Interviewer: The target is an acetyltransferase (GNAT) domain-containing protein from Clostridium: MLSHKGTEAINADRLLLRRFELSDAYDMFKNWANDSEVTKFLSWKPHSSIEVTKEILEKWGNEYNNNIYNWAIELKEIGEVIGSICIVKLDEKNYSCEIGYCTSRIYWGKGIMSESLKAVIDYLFLK

The starting antibody Fv, with heavy (HC) and light (LC) chains each numbered sequentially, is: VH: EVQLVQSGAEVKKPGASVKVSCKASGYAAILLWAYWVRQAPGQGLEWIGEINTDNGQTNFNEKFKSRATLTVDTSTSTAYLELSSLRSEDTAVYYCARSNSLRYWGQGTLVTVSS VL: DIQMTQSPSSLSASVGDRVTITCKASQNIYKFLAWFQQKPGKAPKGLIYSATKLHSGVPSRFSGSGSGTDFTLTISSLQPEDFATYYCQQYYEEPPTFGQGTKVEIK

Predicted complex (target, then binder):
């Protein structure tokens, strides 16, 4: 049976997975949302300004009441948000889901994706 | 541990150029943006510009845009600020910083511009 | 450019005092504000980001508050090592700009 409570904080080894806050707009804008090399893998246009990023985070903040699964990935040692992980599609009957994941390119190949994914899967399926 | 180590002090004549280096180690070496800030003697802090250490994208304070060049050597984790057409008003301590909140700072490089 | 105005420009205080420094932005910067400490001859050191969040390793006697245009740095019980100049900085829009600084001196 799946435990399903939306986006709750998950404390992993190097990472804190948590709800986005409006104050995350600067890190999101700087670290991945304005980078066309990152956004071309996501069907997103690069954000043209921090205002675009702020508007998106306001929207996501309102959606958390609908039990969405959308985490900021915070690197605990420095307190900086470096990416996001979300559930695109969840099939509770078949114990399966589709994951959306994005970080700045500099963090690719550093185990951030696998740590985030493990934390989310454990949260969804092992509780 | 995070360290930012800058090149040594420089004395320049008006009209010359200066190039300041900033070598990052520890977590600083993997942070995406490098920032440059200066402080004239007895004065406050002034942001010069920033560089994305992965793709080389830069943003500048308009005041410096025509005279400042930012580069990165990723093989040595070293960022560079070059400031040309120096004037006496450019006398300052030049700092590099890392982290989007400017958490980590180099020790500073004094650049003195005098005739 | 967004102007940042600090008050007071200097103050004298004793060890153990509660110290309050204010920073005012010329327009709404939401919570995109940082506080820095700088001792004579040293580089600045980051204390607070996002107006209220302490960097790791910063003593809990430091706190930040505010949003919009009015922000406050508070040192709840001043220590000998806290005598320094403090700067606020907005990073809402380019260029990021700093306040003129507040020098905290021993009385």
């Amino acid at each position: 049976m799946l435990s399903h409570k939306g986006t709750e904080a998950i404390n992993a080894d190097r990472l804190l997975l948590r709800r986005f806050e409006l104050s995350d707009a600067y890190d999101m804008f700087k670290n991945w949302a304005n980078d066309s090399e990152v956004t071309k893998f996501l069907s997103w246009k690069p954000h043209s300004s921090i205002e675009v990023t702020k508007e998106i985070l306001e929207k996501w903040g309102n959606e958390y009441n609908n039990n969405i699964y959308n985490w900021a990935i915070e690197l605990k040692e420095i307190g900086e948000v470096i990416g996001s992980i979300c559930i695109v599609k969840l099939d509770e009957k078949n114990y399966s889901c589709e994951i959306g994941y994005c970080t700045s390119r500099i963090y690719w190949g550093k185990g951030i994706m696998s740590e985030s994914l493990k934390a989310v899967i454990d949260y969804l399926f092992l509780k | 541990e995070v360290q930012l180590v800058q090149s040594g002090a420089e004395v320049k004549k008006p009209g010359a150029s200066v190039k300041v280096s900033c070598k990052a180690s520890g977590y600083a070496a993997i942070l995406l943006w490098a920032y440059w800030v200066r402080q004239a003697p007895g004065q406050g802090l002034e942001w010069i510009g920033e560089i994305n250490t992965d793709n080389g994208q830069t943003n500048f304070n308009e005041k410096f845009k025509s005279r400042a060049t930012l580069t990165v050597d990723t093989s040595t984790s070293t960022a560079y600020l070059e400031l040309s057409s120096l004037r006496s008003e450019d006398t300052a301590v030049y700092y590099c910083a890392r982290s989007n909140s400017l958490r980590y700072w180099g020790q500073g490089t004094l650049v003195t511009v005098s005739s | 450019d967004i102007q940042m105005t600090q008050s007071p420009s200097s103050l004298s205080a004793s060890v153990g005092d509660r110290v309050t420094i204010t920073c005012k932005a010329s327009q709404n910067i939401y919570k995109f504000l940082a506080w820095f400490q700088q001792k004579p001859g040293k580089a600045p050191k980051g204390l607070i980001y996002s107006a209220t969040k302490l960097h790791s390793g910063v003593p809990s006697r430091f706190s930040g508050s505010g949003s919009g245009t009015d922000f406050t740095l508070t040192i709840s019980s001043l220590q000998p090592e806290d005598f320094a100049t403090y700067y606020c900085q907005q990073y809402y829009e380019e260029p990021p700009t700093f306040g003129q600084g507040t020098k905290v001196e021993i009385k």

Designer: All structures and binding effects here are computed, not measured.

Interviewer: The first candidate is HC A28S/I30A/S99N with LC Y91N. HC Ala28 has no steady contact, HC Ile30 rests on target Tyr107, HC Ser99 grazes Glu80, and LC Tyr91 meets Tyr26. Is the prediction better, worse or a tie?

Designer: Better, so this becomes the baseline. HC Asn99 hydrogen-bonds to target Glu80 and the Ile78 backbone, while LC Asn91 still meets Tyr26. The longer amide at HC 99 plausibly helps, though the mutations aren't tested separately.

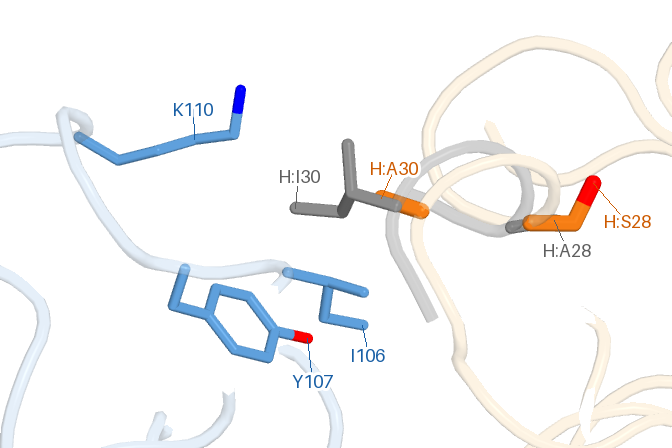
HC I30A/A28S near target Ile106, Tyr107 and Lys110, with old side chains gray, new ones orange and target residues blue. Only one of the repeated predictions is pictured each time, with dashes for its possible hydrogen bonds; the text follows the consensus of the predictions, so the two can differ.

Interviewer: Take HC L31P/Y35P/N100Q with LC S50K. HC Leu31 touches target Ile78, HC Tyr35 touches Lys30, HC Asn100 hydrogen-bonds to Asp27, Asn31 and Glu80, and LC Ser50 to Ser23. Does predicted binding improve?

Designer: No, it regresses. HC Gln100 loses those hydrogen bonds and both prolines give up packing, which probably outweighs LC Lys50's salt bridges to target Asp24 and Asp27.

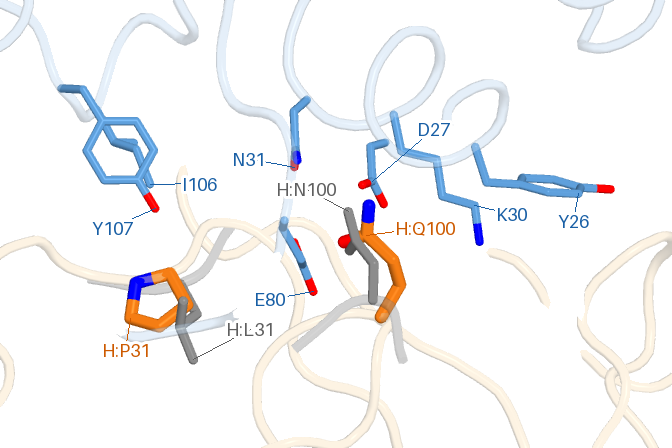
HC N100Q/L31P with target Asp27, Asn31, Glu80 and Ile106.

Interviewer: Consider HC L31P/D54S/R103M with LC Y49G. Besides HC Leu31's contact, HC Asp54 pairs with target Arg105, HC Arg103 bonds to the Glu77 backbone, and LC Tyr49 to Glu74. Is the modelled binder weaker?

Designer: Yes, weaker. HC Pro31 still reaches target Ile78, but the other three polar links disappear with little in exchange, a likely cause.

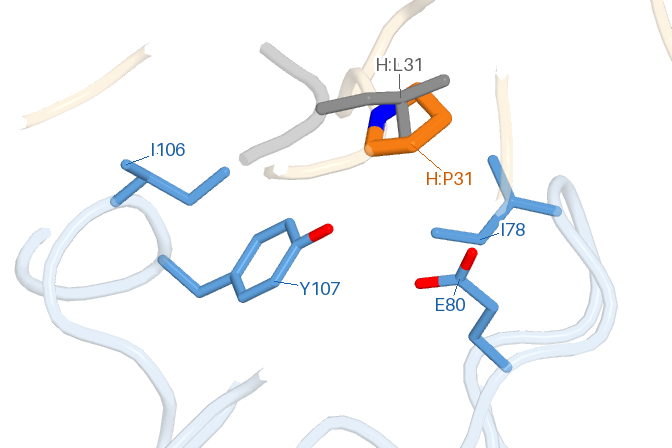
HC L31P with target Ile78, Glu80, Ile106 and Tyr107.

Interviewer: HC D54L/R103K changes those same partners of target Arg105 and Glu77. Say whether it raises predicted binding.

Designer: It does, and both mutations carry forward. HC Lys103 keeps the backbone bond, and HC Leu54 lies against target Arg105. Arginine has a greasy stem, so packing there may be worth more than an exposed salt bridge, although the lysine could also contribute.

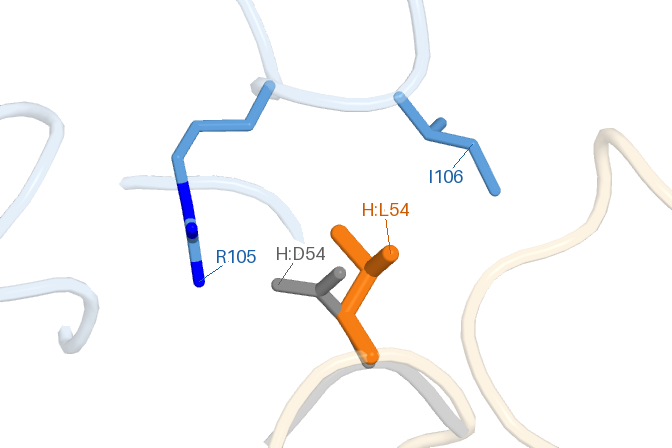
HC D54L with target Arg105 and Ile106.

Interviewer: HC L31I/L54D/N99G with LC H55F alters the contacts with target Ile78, Arg105 and Glu80; LC His55 only brushes Ile78. Would the modelled grip tighten or loosen?

Designer: Loosen, by a lot. HC Gly99 has no side chain to supply hydrogen bonds. HC Asp54 regains its salt bridge but sits near target Asp35, a like charge. Either could hurt.

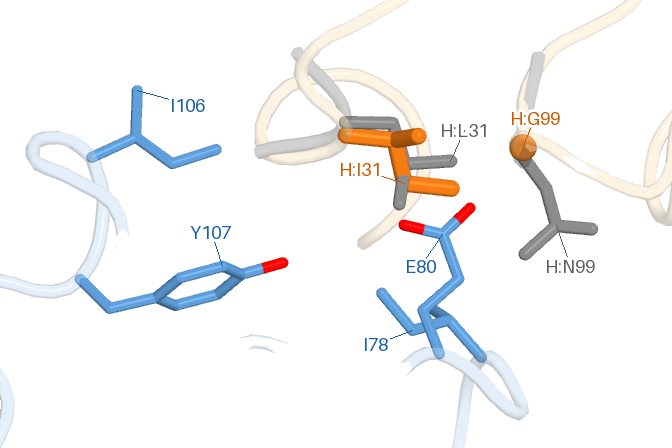
HC L31I/N99G with target Ile78, Glu80, Ile106 and Tyr107.

Interviewer: Assume HC Y35M/L54I with LC N91Y/Y92F. The old residues touch target Lys30, Arg105, Tyr26 and Lys54, respectively. Is binding predicted to drop?

Designer: Yes, steeply. HC Met35 hardly reaches target Lys30, HC Ile54 shifts to Ile106, and LC Phe92 lacks the backbone bond to Lys54. Losing a ring against Lys30 and that bond may explain it.

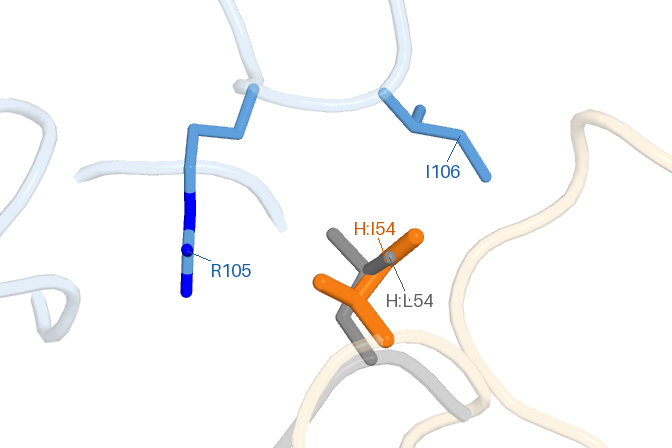
HC L54I with target Arg105 and Ile106.

Interviewer: HC L31F/N100Q replaces the leucine on target Ile78 and the asparagine bonded to Asp27 and Asn31. How would you tag the prediction: better, worse or tie?

Designer: Worse. HC Phe31 keeps its contact. HC Gln100 bonds to target Lys30 but misses Asp27 and Asn31, suggesting that one extra methylene puts the amide out of register.

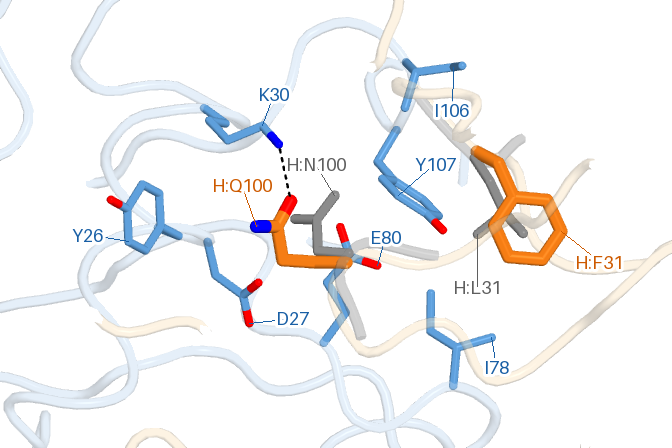
HC N100Q/L31F with target Asp27, Lys30, Ile78 and Glu80.

Interviewer: What about HC S28A with LC Y30N? The serine has no lasting contact, and the tyrosine leans on target Leu22. Is an improvement expected?

Designer: No, it's about level, so the baseline stays. HC Ala28 is also free of steady contacts, and LC Asn30 still touches target Leu22, so the ring seems dispensable.

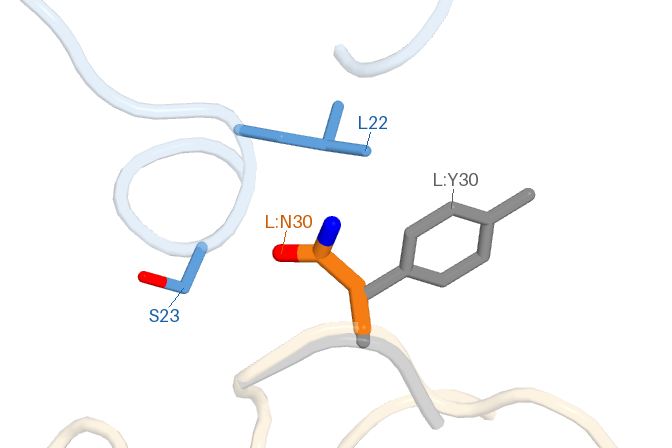
LC Y30N with target Leu22 and Ser23.

Interviewer: Now HC L54I with LC Y49N. The leucine sits on target Arg105; the framework tyrosine bonds to Glu74 and covers Gly79. Does predicted binding weaken?

Designer: No, it's essentially unchanged, and neither mutation is kept. HC Ile54 moves to target Ile106, and LC Asn49 loses the Glu74 bond. Both seem tolerable, which points to the other mutations in the earlier L54I candidate.

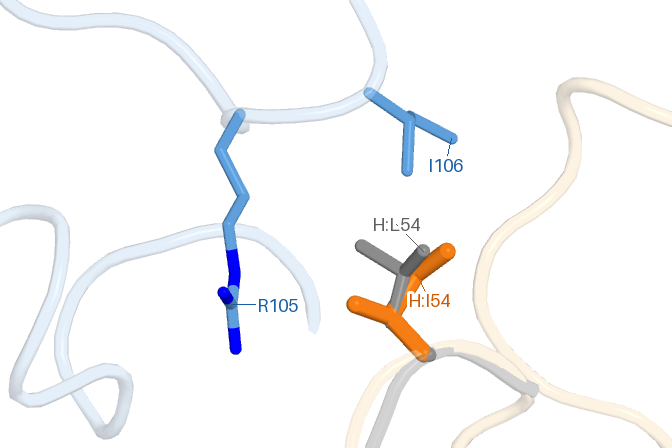
HC L54I beside target Arg105 and Ile106.

Interviewer: In HC E50W/N100M, the glutamate being replaced pairs with target Lys30, and the asparagine bonds to Asp27, Asn31 and Glu80. Does this raise computed binding?

Designer: It doesn't; it lowers it greatly. HC Trp50 merely lies against target Lys30, and HC Met100 against Tyr26. Hydrophobic bulk apparently cannot replace the charge pairing and hydrogen bonds here.

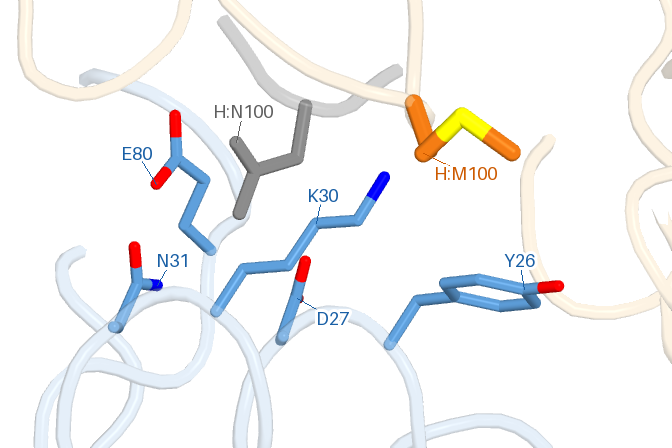
HC N100M with target Tyr26, Asp27, Lys30, Asn31 and Glu80.

Interviewer: Next is HC L31I/E50Y with LC S56G/Y92F. The HC residues meet target Ile78 and Lys30; the LC residues hydrogen-bond to the Glu77 backbone and Lys54. Tighter or looser in the model?

Designer: Much looser. HC Ile31 and LC Phe92 keep their contacts this time, but HC Tyr50 forfeits the salt bridge and LC Gly56 its bond. I suspect the salt bridge, since both candidates lacking it fare badly.

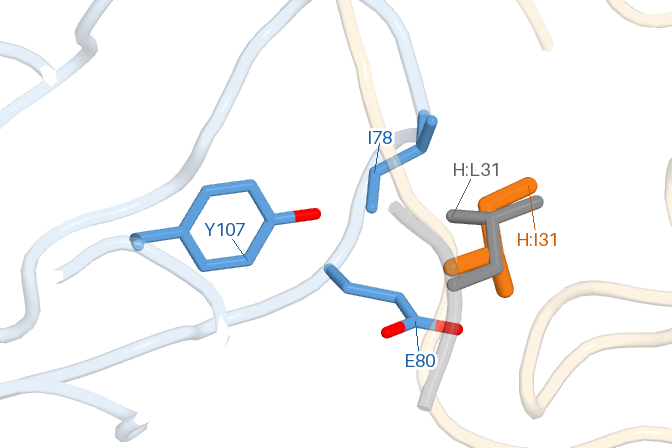
HC L31I with target Ile78, Glu80 and Tyr107.

Interviewer: Suppose we introduce HC N99M/K103R with LC Y30R/Y92R. The HC residues bond to target Ile78, Glu80 and Glu77; the LC tyrosines touch Leu22 and Lys54. Is a drop predicted?

Designer: Yes, a large one. HC Met99 and HC Arg103 make none of those hydrogen bonds. The LC arginines pair with target Glu58 and Glu51, but LC Arg92 also approaches positive Lys54. The new salt bridges apparently don't cover these costs.

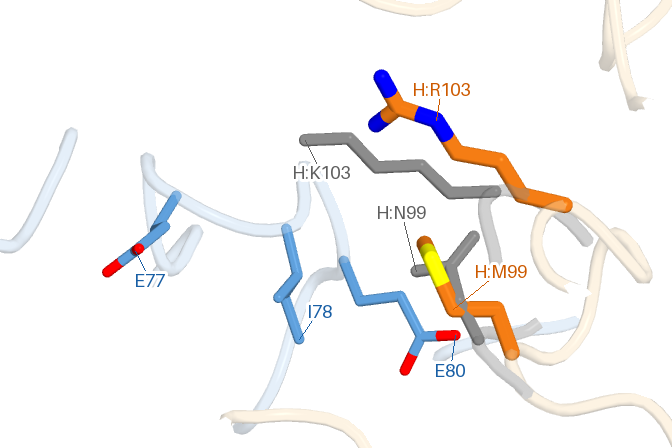
HC N99M/K103R with target Glu77, Ile78 and Glu80.

Interviewer: Take HC A30Q/L32I with LC Y30N/L33F. HC Ala30's backbone bonds to target Tyr107, HC Leu32 touches Asn31 and Ile106, LC Tyr30 touches Leu22, and LC Leu33 has no steady partner. Better, worse or a tie, as modelled?

Designer: Better, and all four join the baseline. HC Gln30 reaches out to hydrogen-bond with target Lys110, while the other three positions keep their contact patterns. That bond may be the gain, but subtler packing changes could matter too.

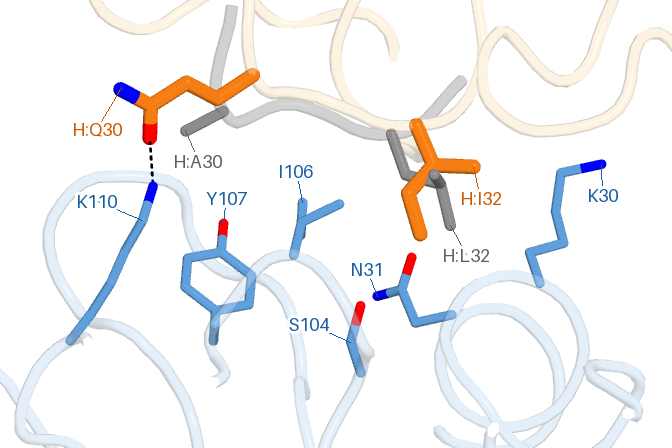
HC L32I/A30Q with target Asn31, Ile106, Tyr107 and Lys110.

Interviewer: Consider HC L31A/N100Y/Y104F with LC K53T. HC Leu31 now only skims the target, HC Asn100 holds its network, HC Tyr104 touches Ile78, and LC Lys53 pairs with Glu21 near Arg18. Is this a predicted improvement?

Designer: No, a major regression. HC Phe104 keeps its contact, but HC Tyr100 loses the hydrogen bonds and LC Thr53 the salt bridge. A bulky ring probably fits poorly in asparagine's polar site.

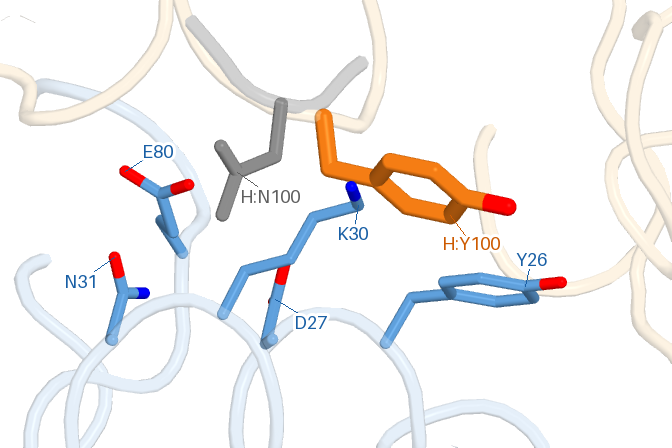
HC N100Y with target Tyr26, Asp27, Lys30, Asn31 and Glu80.

Interviewer: HC Y27L with LC K53Y replaces a tyrosine on target Ile78 and that lysine paired with Glu21. Is weaker binding expected?

Designer: No, about the same, so the baseline stands. HC Leu27 touches target Glu77 and Ile78. LC Tyr53 hydrogen-bonds to Glu21, perhaps offsetting the lost salt bridge by removing the repulsion from Arg18.

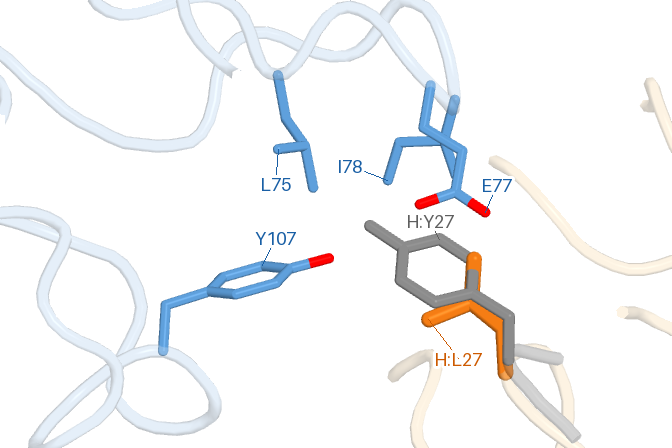
HC Y27L with target Leu75, Glu77, Ile78 and Tyr107.

Interviewer: Which design comes out best overall?

Designer: The thirteenth candidate, predicted to bind far better than the start, with a confidently modelled interface. It carries HC A28S/I30Q/L32I/D54L/S99N/R103K and LC Y30N/L33F/Y91N: VH: EVQLVQSGAEVKKPGASVKVSCKASGYSAQLIWAYWVRQAPGQGLEWIGEINTLNGQTNFNEKFKSRATLTVDTSTSTAYLELSSLRSEDTAVYYCARNNSLKYWGQGTLVTVSS VL: DIQMTQSPSSLSASVGDRVTITCKASQNINKFFAWFQQKPGKAPKGLIYSATKLHSGVPSRFSGSGSGTDFTLTISSLQPEDFATYYCQQNYEEPPTFGQGTKVEIK

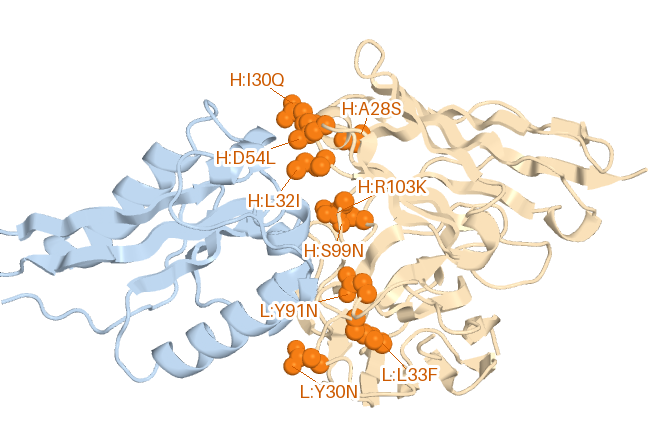
The final complex, with the target pale blue, the binder pale orange and side chains differing from the start as orange spheres.

Interviewer: What does this target want from a binder?

Designer: The predictions favor short amides in the third HC loop: Asn99 for target Ile78 and Glu80, and Asn100 for Asp27, Asn31 and Glu80. Around target Lys30, they favor an acid at HC 50, flanked by aromatic HC Trp33 and Tyr35. Near target Arg105 and Ile106, a branched hydrophobic residue suits HC 54, while glutamine at HC 30 can reach Lys110. HC Lys103 bonds to the target's Glu77 backbone, and LC Phe32 and Tyr92 rest against Tyr26 and Lys54, respectively.

HC 27 and 28 and LC 30, 49 and 53 look more forgiving. Since mutations come in groups, these are all inferences, but the predictions argue against lengthening HC Asn100, removing the amide at HC 99 or the charge at HC 50, and sacrificing central hydrogen bonds for salt bridges elsewhere.